Biochemist: How does the starting design sit on its target, a zinc ribbon domain-containing protein from Bacillaceae?

The 88-residue minibinder is: MTIEELEALADTLPPKPRVAYRAFLALVKARPASKAEQYNFQRAWFRLKRLMRPDEAMRKILVLVKDYFLAEGFEIWSYPGEKGDRPQ

The target is: MKAWHTQDINGEMQEIVFAETRAKAIYQSEAYGWTDYINVRIKRARYADGLEGNPKQLKQSMLENGWWFECDSCLTHVDIENLINQPIVTNNGKVMCDTCFNKKFNRRSNNELK

Structural biologist: The structures and the effects on binding are all computed, and none has been tested experimentally. The binder's third helix lies against the target's W34, E12 and E70, and its fourth covers C74, L75 and T76. A short strand and loops near the binder's C terminus run alongside the target's W68 and F69.

Biochemist: Does P80→A gain or lose affinity compared with the start?

Structural biologist: It gains predicted affinity and becomes the running best. In the binder's strand, proline touches the target's E15 and F69, whereas alanine rests on W67 and F69. Removing proline's ring may let the backbone adopt a better strand shape.

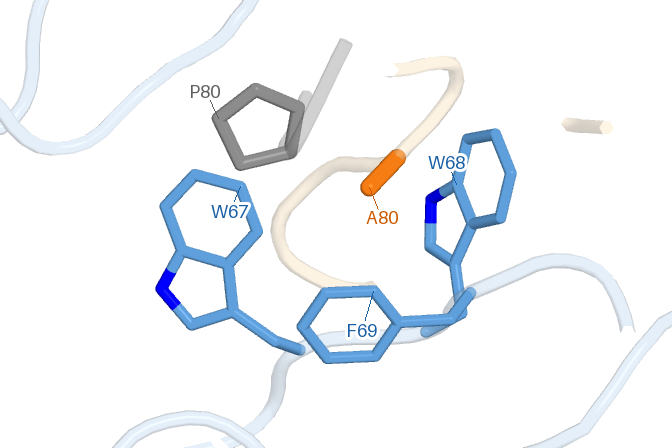
P80→A beside target W67, W68 and F69, with the old binder laid onto the new pose, the old side chain gray, the new one orange and target residues blue. Each close-up shows one of several predicted models, with close polar atoms joined by dashes; the text follows the consensus of the predictions, so the two can differ.

Biochemist: True or false: adding Y79→G makes it bind less tightly.

Structural biologist: False; it is predicted to bind more tightly, so the mutation stays. The loop tyrosine leans on the target's W68 and E70. Glycine instead hydrogen-bonds to E70 through its backbone, including a main-chain pairing. Losing the ring probably lets the chains fit more closely.

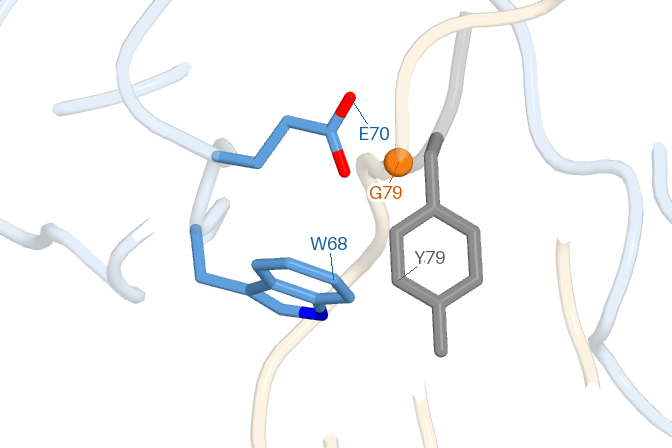
Y79→G with target W68 and E70.

Biochemist: Tell me whether E82→Y gains or loses affinity.

Structural biologist: It loses affinity in the model. Both strand residues touch the target's H5 and W67 and bond to Q14 through the backbone. Tyrosine adds contact with target G66 but gives up the salt bridge to target K43, which seems to be worth more.

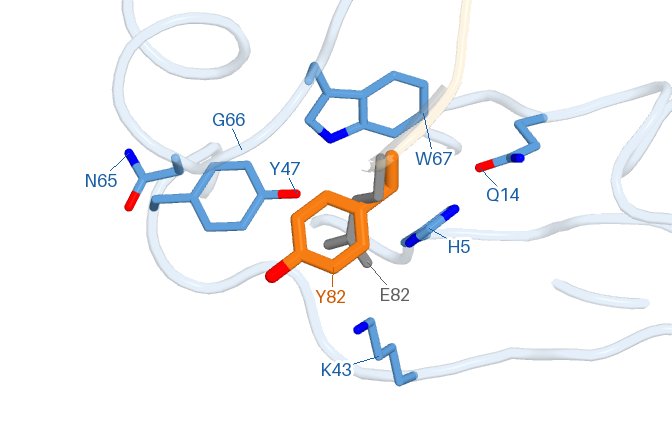
E82→Y among target H5, Q14, K43, G66 and W67.

Biochemist: I'm deciding whether to order R53→K. Does it bind better or worse than the running best?

Structural biologist: Worse; predicted binding drops. From the third helix, lysine keeps the salt bridge to target E70 and still touches L75, but loses arginine's contact with W68 and hydrogen bond to the L75 backbone. Arginine's broad guanidinium group probably serves several partners in a way lysine cannot.

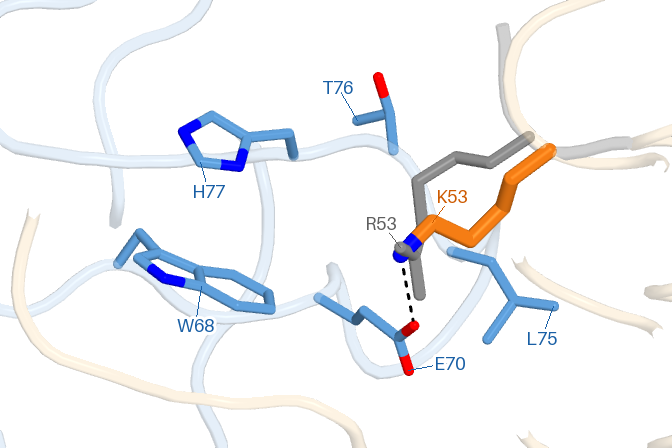
R53→K near target W68, E70 and L75.

Biochemist: I'm thinking about F46→V. Worth it?

Structural biologist: Probably, yes. A gain is predicted, and valine joins A80 and G79 in the running best. On the third helix, phenylalanine touches the target's E12, M13 and W34, while valine reaches only E12. Binder S78 gains a hydrogen bond to target E70, but other contacts disappear, so the reason for the gain is unclear.

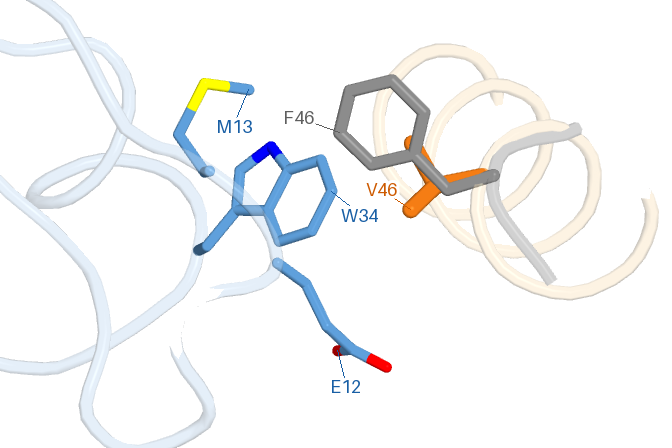
F46→V with target E12, M13 and W34.

Biochemist: Does K83→F gain or lose affinity against that design?

Structural biologist: It loses a great deal of predicted affinity. The loop lysine forms a salt bridge with target E81, pairs backbones with G66, and touches W68 and D79. Phenylalanine moves over to the target's H5, Q14 and W67, abandoning both the bridge and the pairing, which likely anchor this loop.

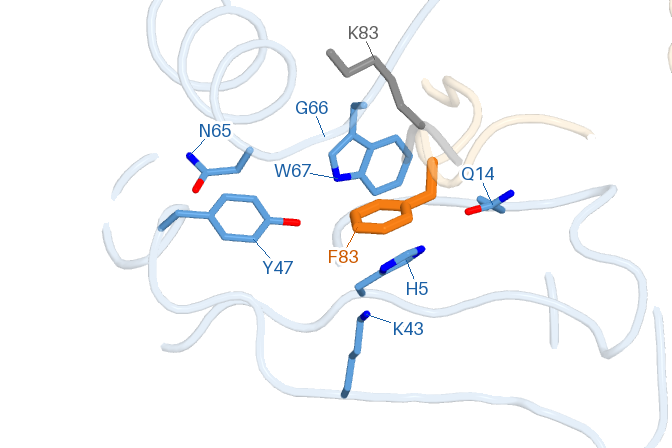
K83→F near target H5, Q14, G66 and W67, with the old binder laid onto the new pose.

Biochemist: True or false: the K83→Y mutant binds less tightly than the running best.

Structural biologist: True, far less tightly by prediction. Tyrosine settles where phenylalanine does, against the target's H5, G66 and W67, with a backbone hydrogen bond to Q14. Its hydroxyl is apparently no substitute for a positive charge facing target E81.

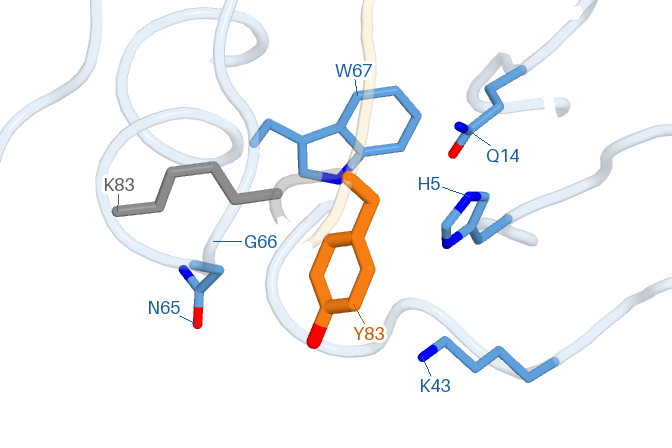
K83→Y near target H5, Q14, G66 and W67, with the old binder superimposed on the new pose.

Biochemist: Tell me whether R59→Y gains or loses affinity.

Structural biologist: Computed affinity falls sharply. Arginine on the fourth helix lies across the target's C74, L75 and T76. Tyrosine hydrogen-bonds to the backbones of C74 and T76 but no longer nestles against C74. Binder K66 and S78 also lose hydrogen bonds, so the rigid ring may disturb the wider fit.

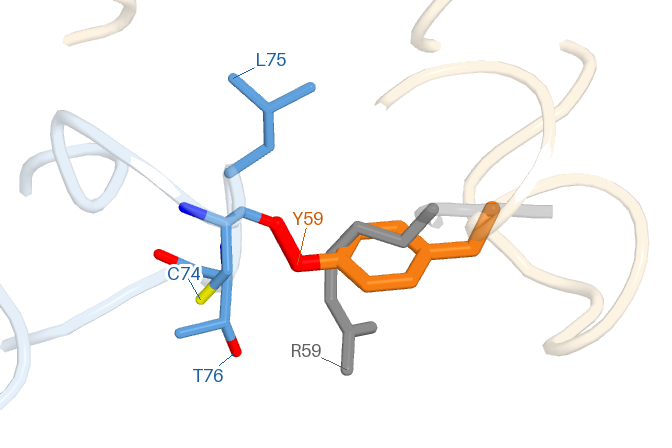
R59→Y against target C74, L75 and T76.

Biochemist: If I order K66→F, should I expect better or worse binding?

Structural biologist: Expect much worse. This fourth-helix lysine donates a hydrogen bond to the backbone of target D72 and touches L75. Phenylalanine touches both residues, but its side chain has no donor. That missing bond, with binder R59 slipping off target C74 and L75, may account for the drop.

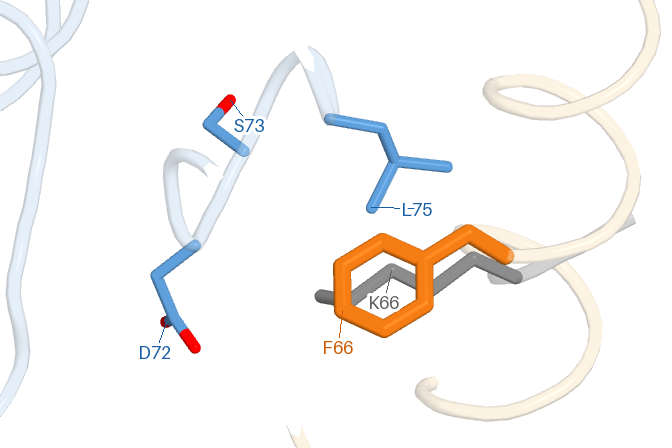
K66→F beside target D72, S73 and L75.

Biochemist: Explain whether K83→R gains or loses affinity compared with the running best.

Structural biologist: It gains modelled affinity and is carried forward. Arginine preserves the backbone pairing with target G66 and the salt bridge to E81, and trades contact with W68 for packing against E81. Its longer side chain may meet that acid more snugly. Farther away, binder K35 and Y39 gain hydrogen bonds to target G33 and D8, which could also help.

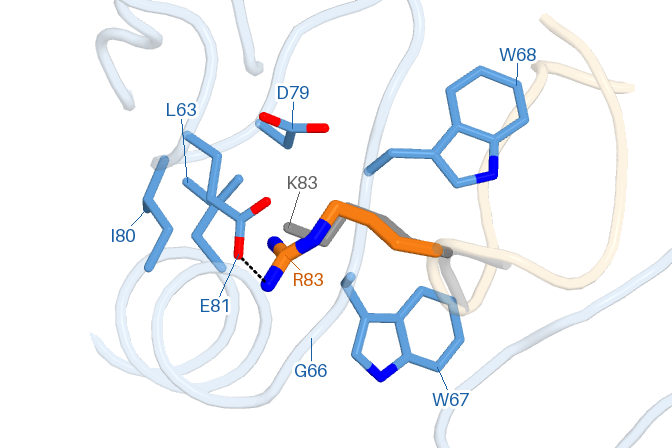
K83→R among target G66, W68, D79 and E81.

Biochemist: True or false: R59→N binds less tightly than this new running best.

Structural biologist: True, and the predicted loss is large. Asparagine hydrogen-bonds to the backbone of target C74 but gives up all of arginine's packing across C74, L75 and T76. Taken with tyrosine, this suggests that a long, flexible side chain matters more here than added hydrogen bonds.

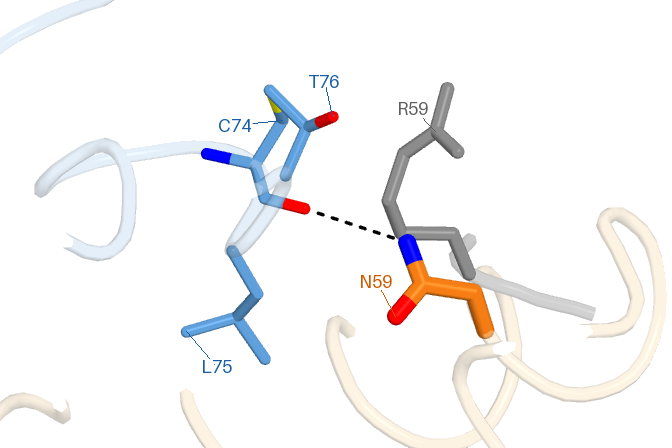
R59→N with target C74, L75 and T76.

Biochemist: Does G79→Y, restoring the starting residue, gain or lose affinity?

Structural biologist: It loses heavily in the prediction. Tyrosine touches the target's E12, W68 and E70 and retains the main-chain pairing with E70, but glycine's other backbone hydrogen bond to that residue goes. Again, backbone fit seems to outweigh side-chain contact in this loop.

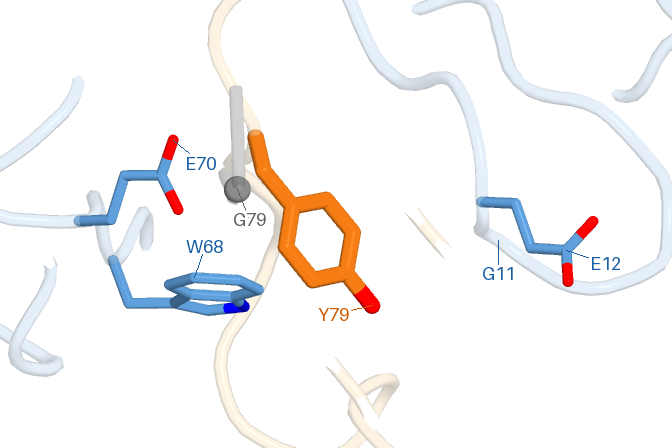
G79→Y near target E12, W68 and E70.

Biochemist: I'm considering ordering E82→M. Better or worse than the running best?

Structural biologist: Worse; binding is expected to drop. Methionine keeps the contact with target H5 and the backbone bond to Q14, and adds G66 and W67. Like tyrosine, though, it cannot form a salt bridge with target K43, the likely cost.

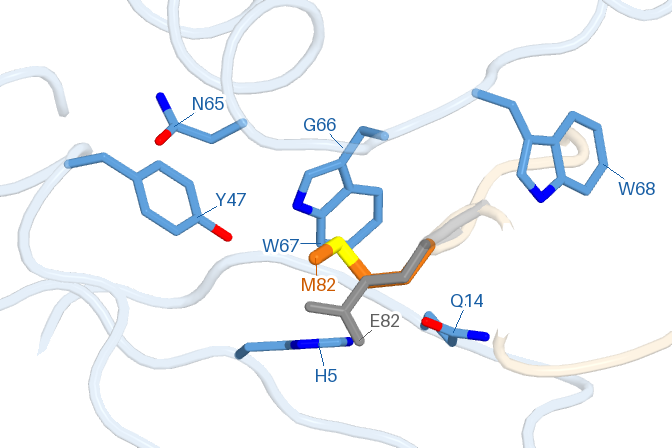
E82→M among target H5, Q14, G66 and W67.

Biochemist: What about R86→M? Worth it?

Structural biologist: Probably not; binding is predicted to fall. Neither residue holds a lasting contact with the target from this loop position, so local contacts don't explain the result.

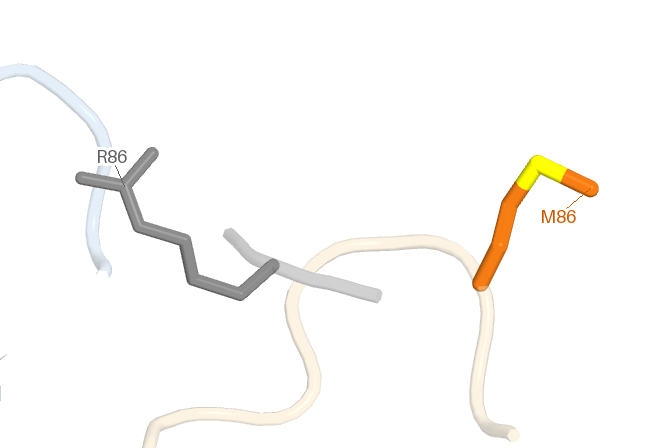
R86→M with the old binder laid onto the new pose and no target residue near enough to draw.

Biochemist: Does G81→F gain or lose affinity relative to the running best?

Structural biologist: It loses much of its predicted affinity. Glycine in the binder's strand pairs backbones with target W68. With phenylalanine that bond is gone, the binder shifts on the target, and the new residue only grazes target E70. The ring is probably hard to accommodate where the strands meet.

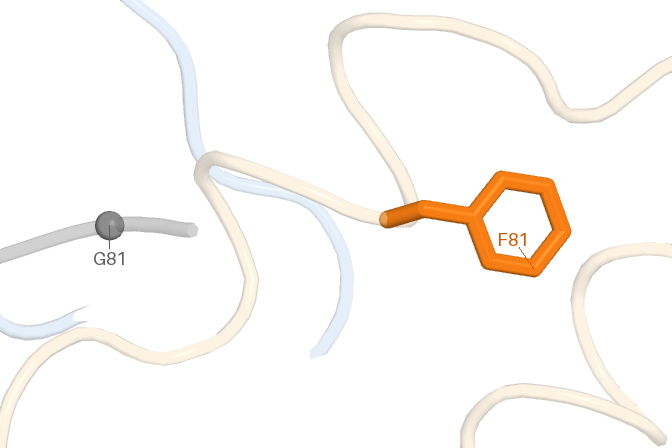
G81→F with the old binder superimposed on the new pose and no target residue within drawing range.

Biochemist: True or false: the E82→D mutant binds less tightly.

Structural biologist: True, according to the model. Aspartate retains the charge, the contact with target H5 and the backbone bond to Q14, yet the salt bridge to target K43 disappears. Being one methylene shorter, it presumably cannot reach.

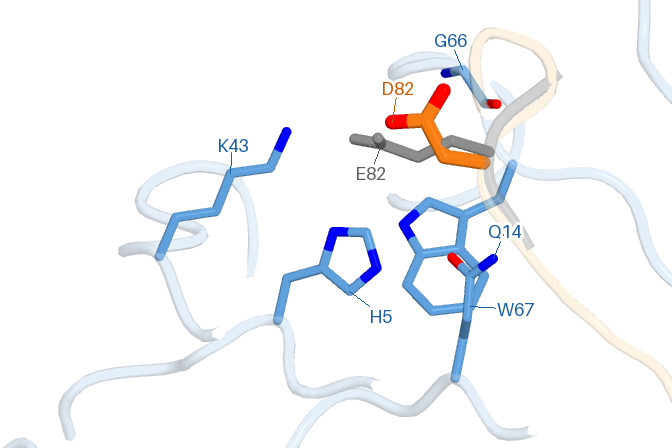
E82→D beside target H5, Q14 and K43.

Biochemist: Tell me whether R83→T gains or loses affinity.

Structural biologist: A large loss is predicted. The binder changes position, and threonine merely brushes the target's Q14, W67 and W68. As with the aromatic replacements, the bridge to target E81 and the pairing with G66 both vanish, supporting the idea that this loop needs a long, positive side chain.

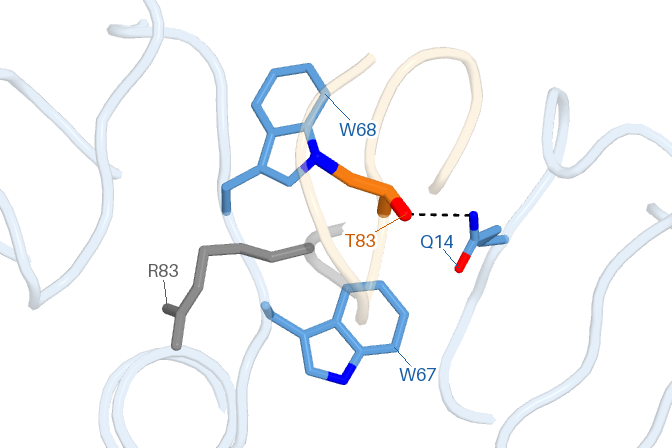
R83→T near target Q14, W67 and W68, with the old binder laid onto the new pose.

Biochemist: I'm weighing an order for G81→W. Does it bind better or worse than the running best?

Structural biologist: Far worse, the model predicts. Tryptophan keeps the backbone pairing with target W68, lies against Q14, W68 and E70, and hydrogen-bonds to the E12 backbone. Those contacts don't explain the loss. Elsewhere, binder R59 leaves target L75 and binder W77 leaves target E12, so bulk here may unsettle the interface, as it seems to with phenylalanine.

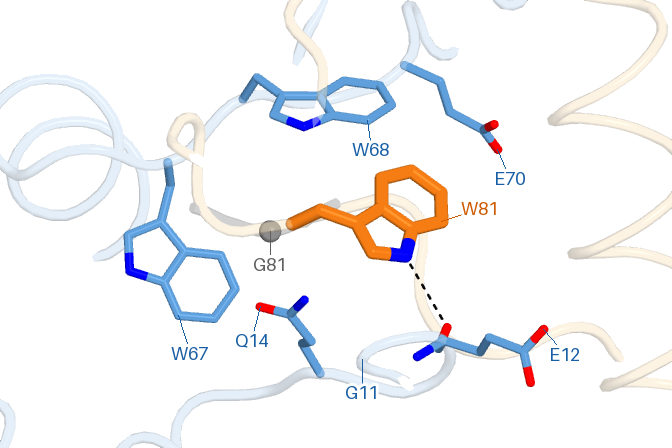
G81→W among target E12, Q14, W68 and E70.

Biochemist: Which design is best overall?

Structural biologist: The one carrying F46→V + Y79→G + P80→A + K83→R. It is predicted to bind far better than the start, and its interface is modelled with confidence.

Its sequence is: MTIEELEALADTLPPKPRVAYRAFLALVKARPASKAEQYNFQRAWVRLKRLMRPDEAMRKILVLVKDYFLAEGFEIWSGAGERGDRPQ

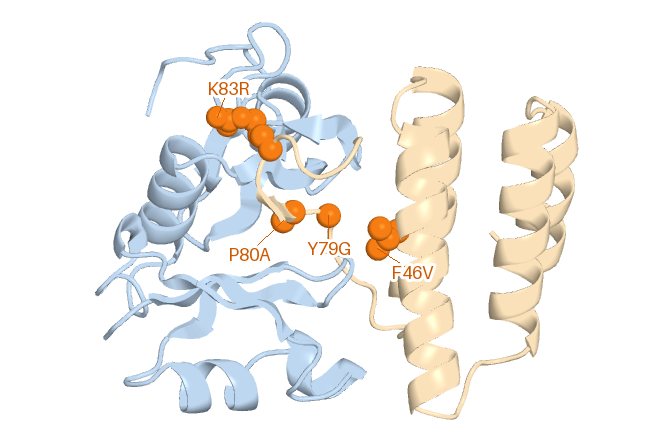
The whole final complex, with the target pale blue, the binder pale orange and side chains that differ from the start as orange spheres.

Biochemist: So what does this target want from a binder?

Structural biologist: The predictions favor small residues, G79, A80 and G81, that lay the binder's backbone along the target's strand from W67 to E70. Next to them, they favor long, charged side chains: glutamate at 82 for target K43, and arginine at 83 for target E81.

On the binder's helices, they favor arginine at 53 for target E70 and the L75 backbone, arginine at 59 across target C74 to T76, and lysine at 66 for the backbone of target D72. Valine is preferred to phenylalanine at 46, and arginine to methionine at loop position 86, for unclear reasons. Binder K35, Q38, Y39, Q42 and W77 surround target W34, though no mutant tests them.

The predictions argue against aromatic rings at binder positions 59, 66, 79, 81, 82 and 83, against proline at 80, and against shortening or neutralizing the side chains at 82 and 83. Extra contact area does not appear to repay a lost backbone pairing or salt bridge there.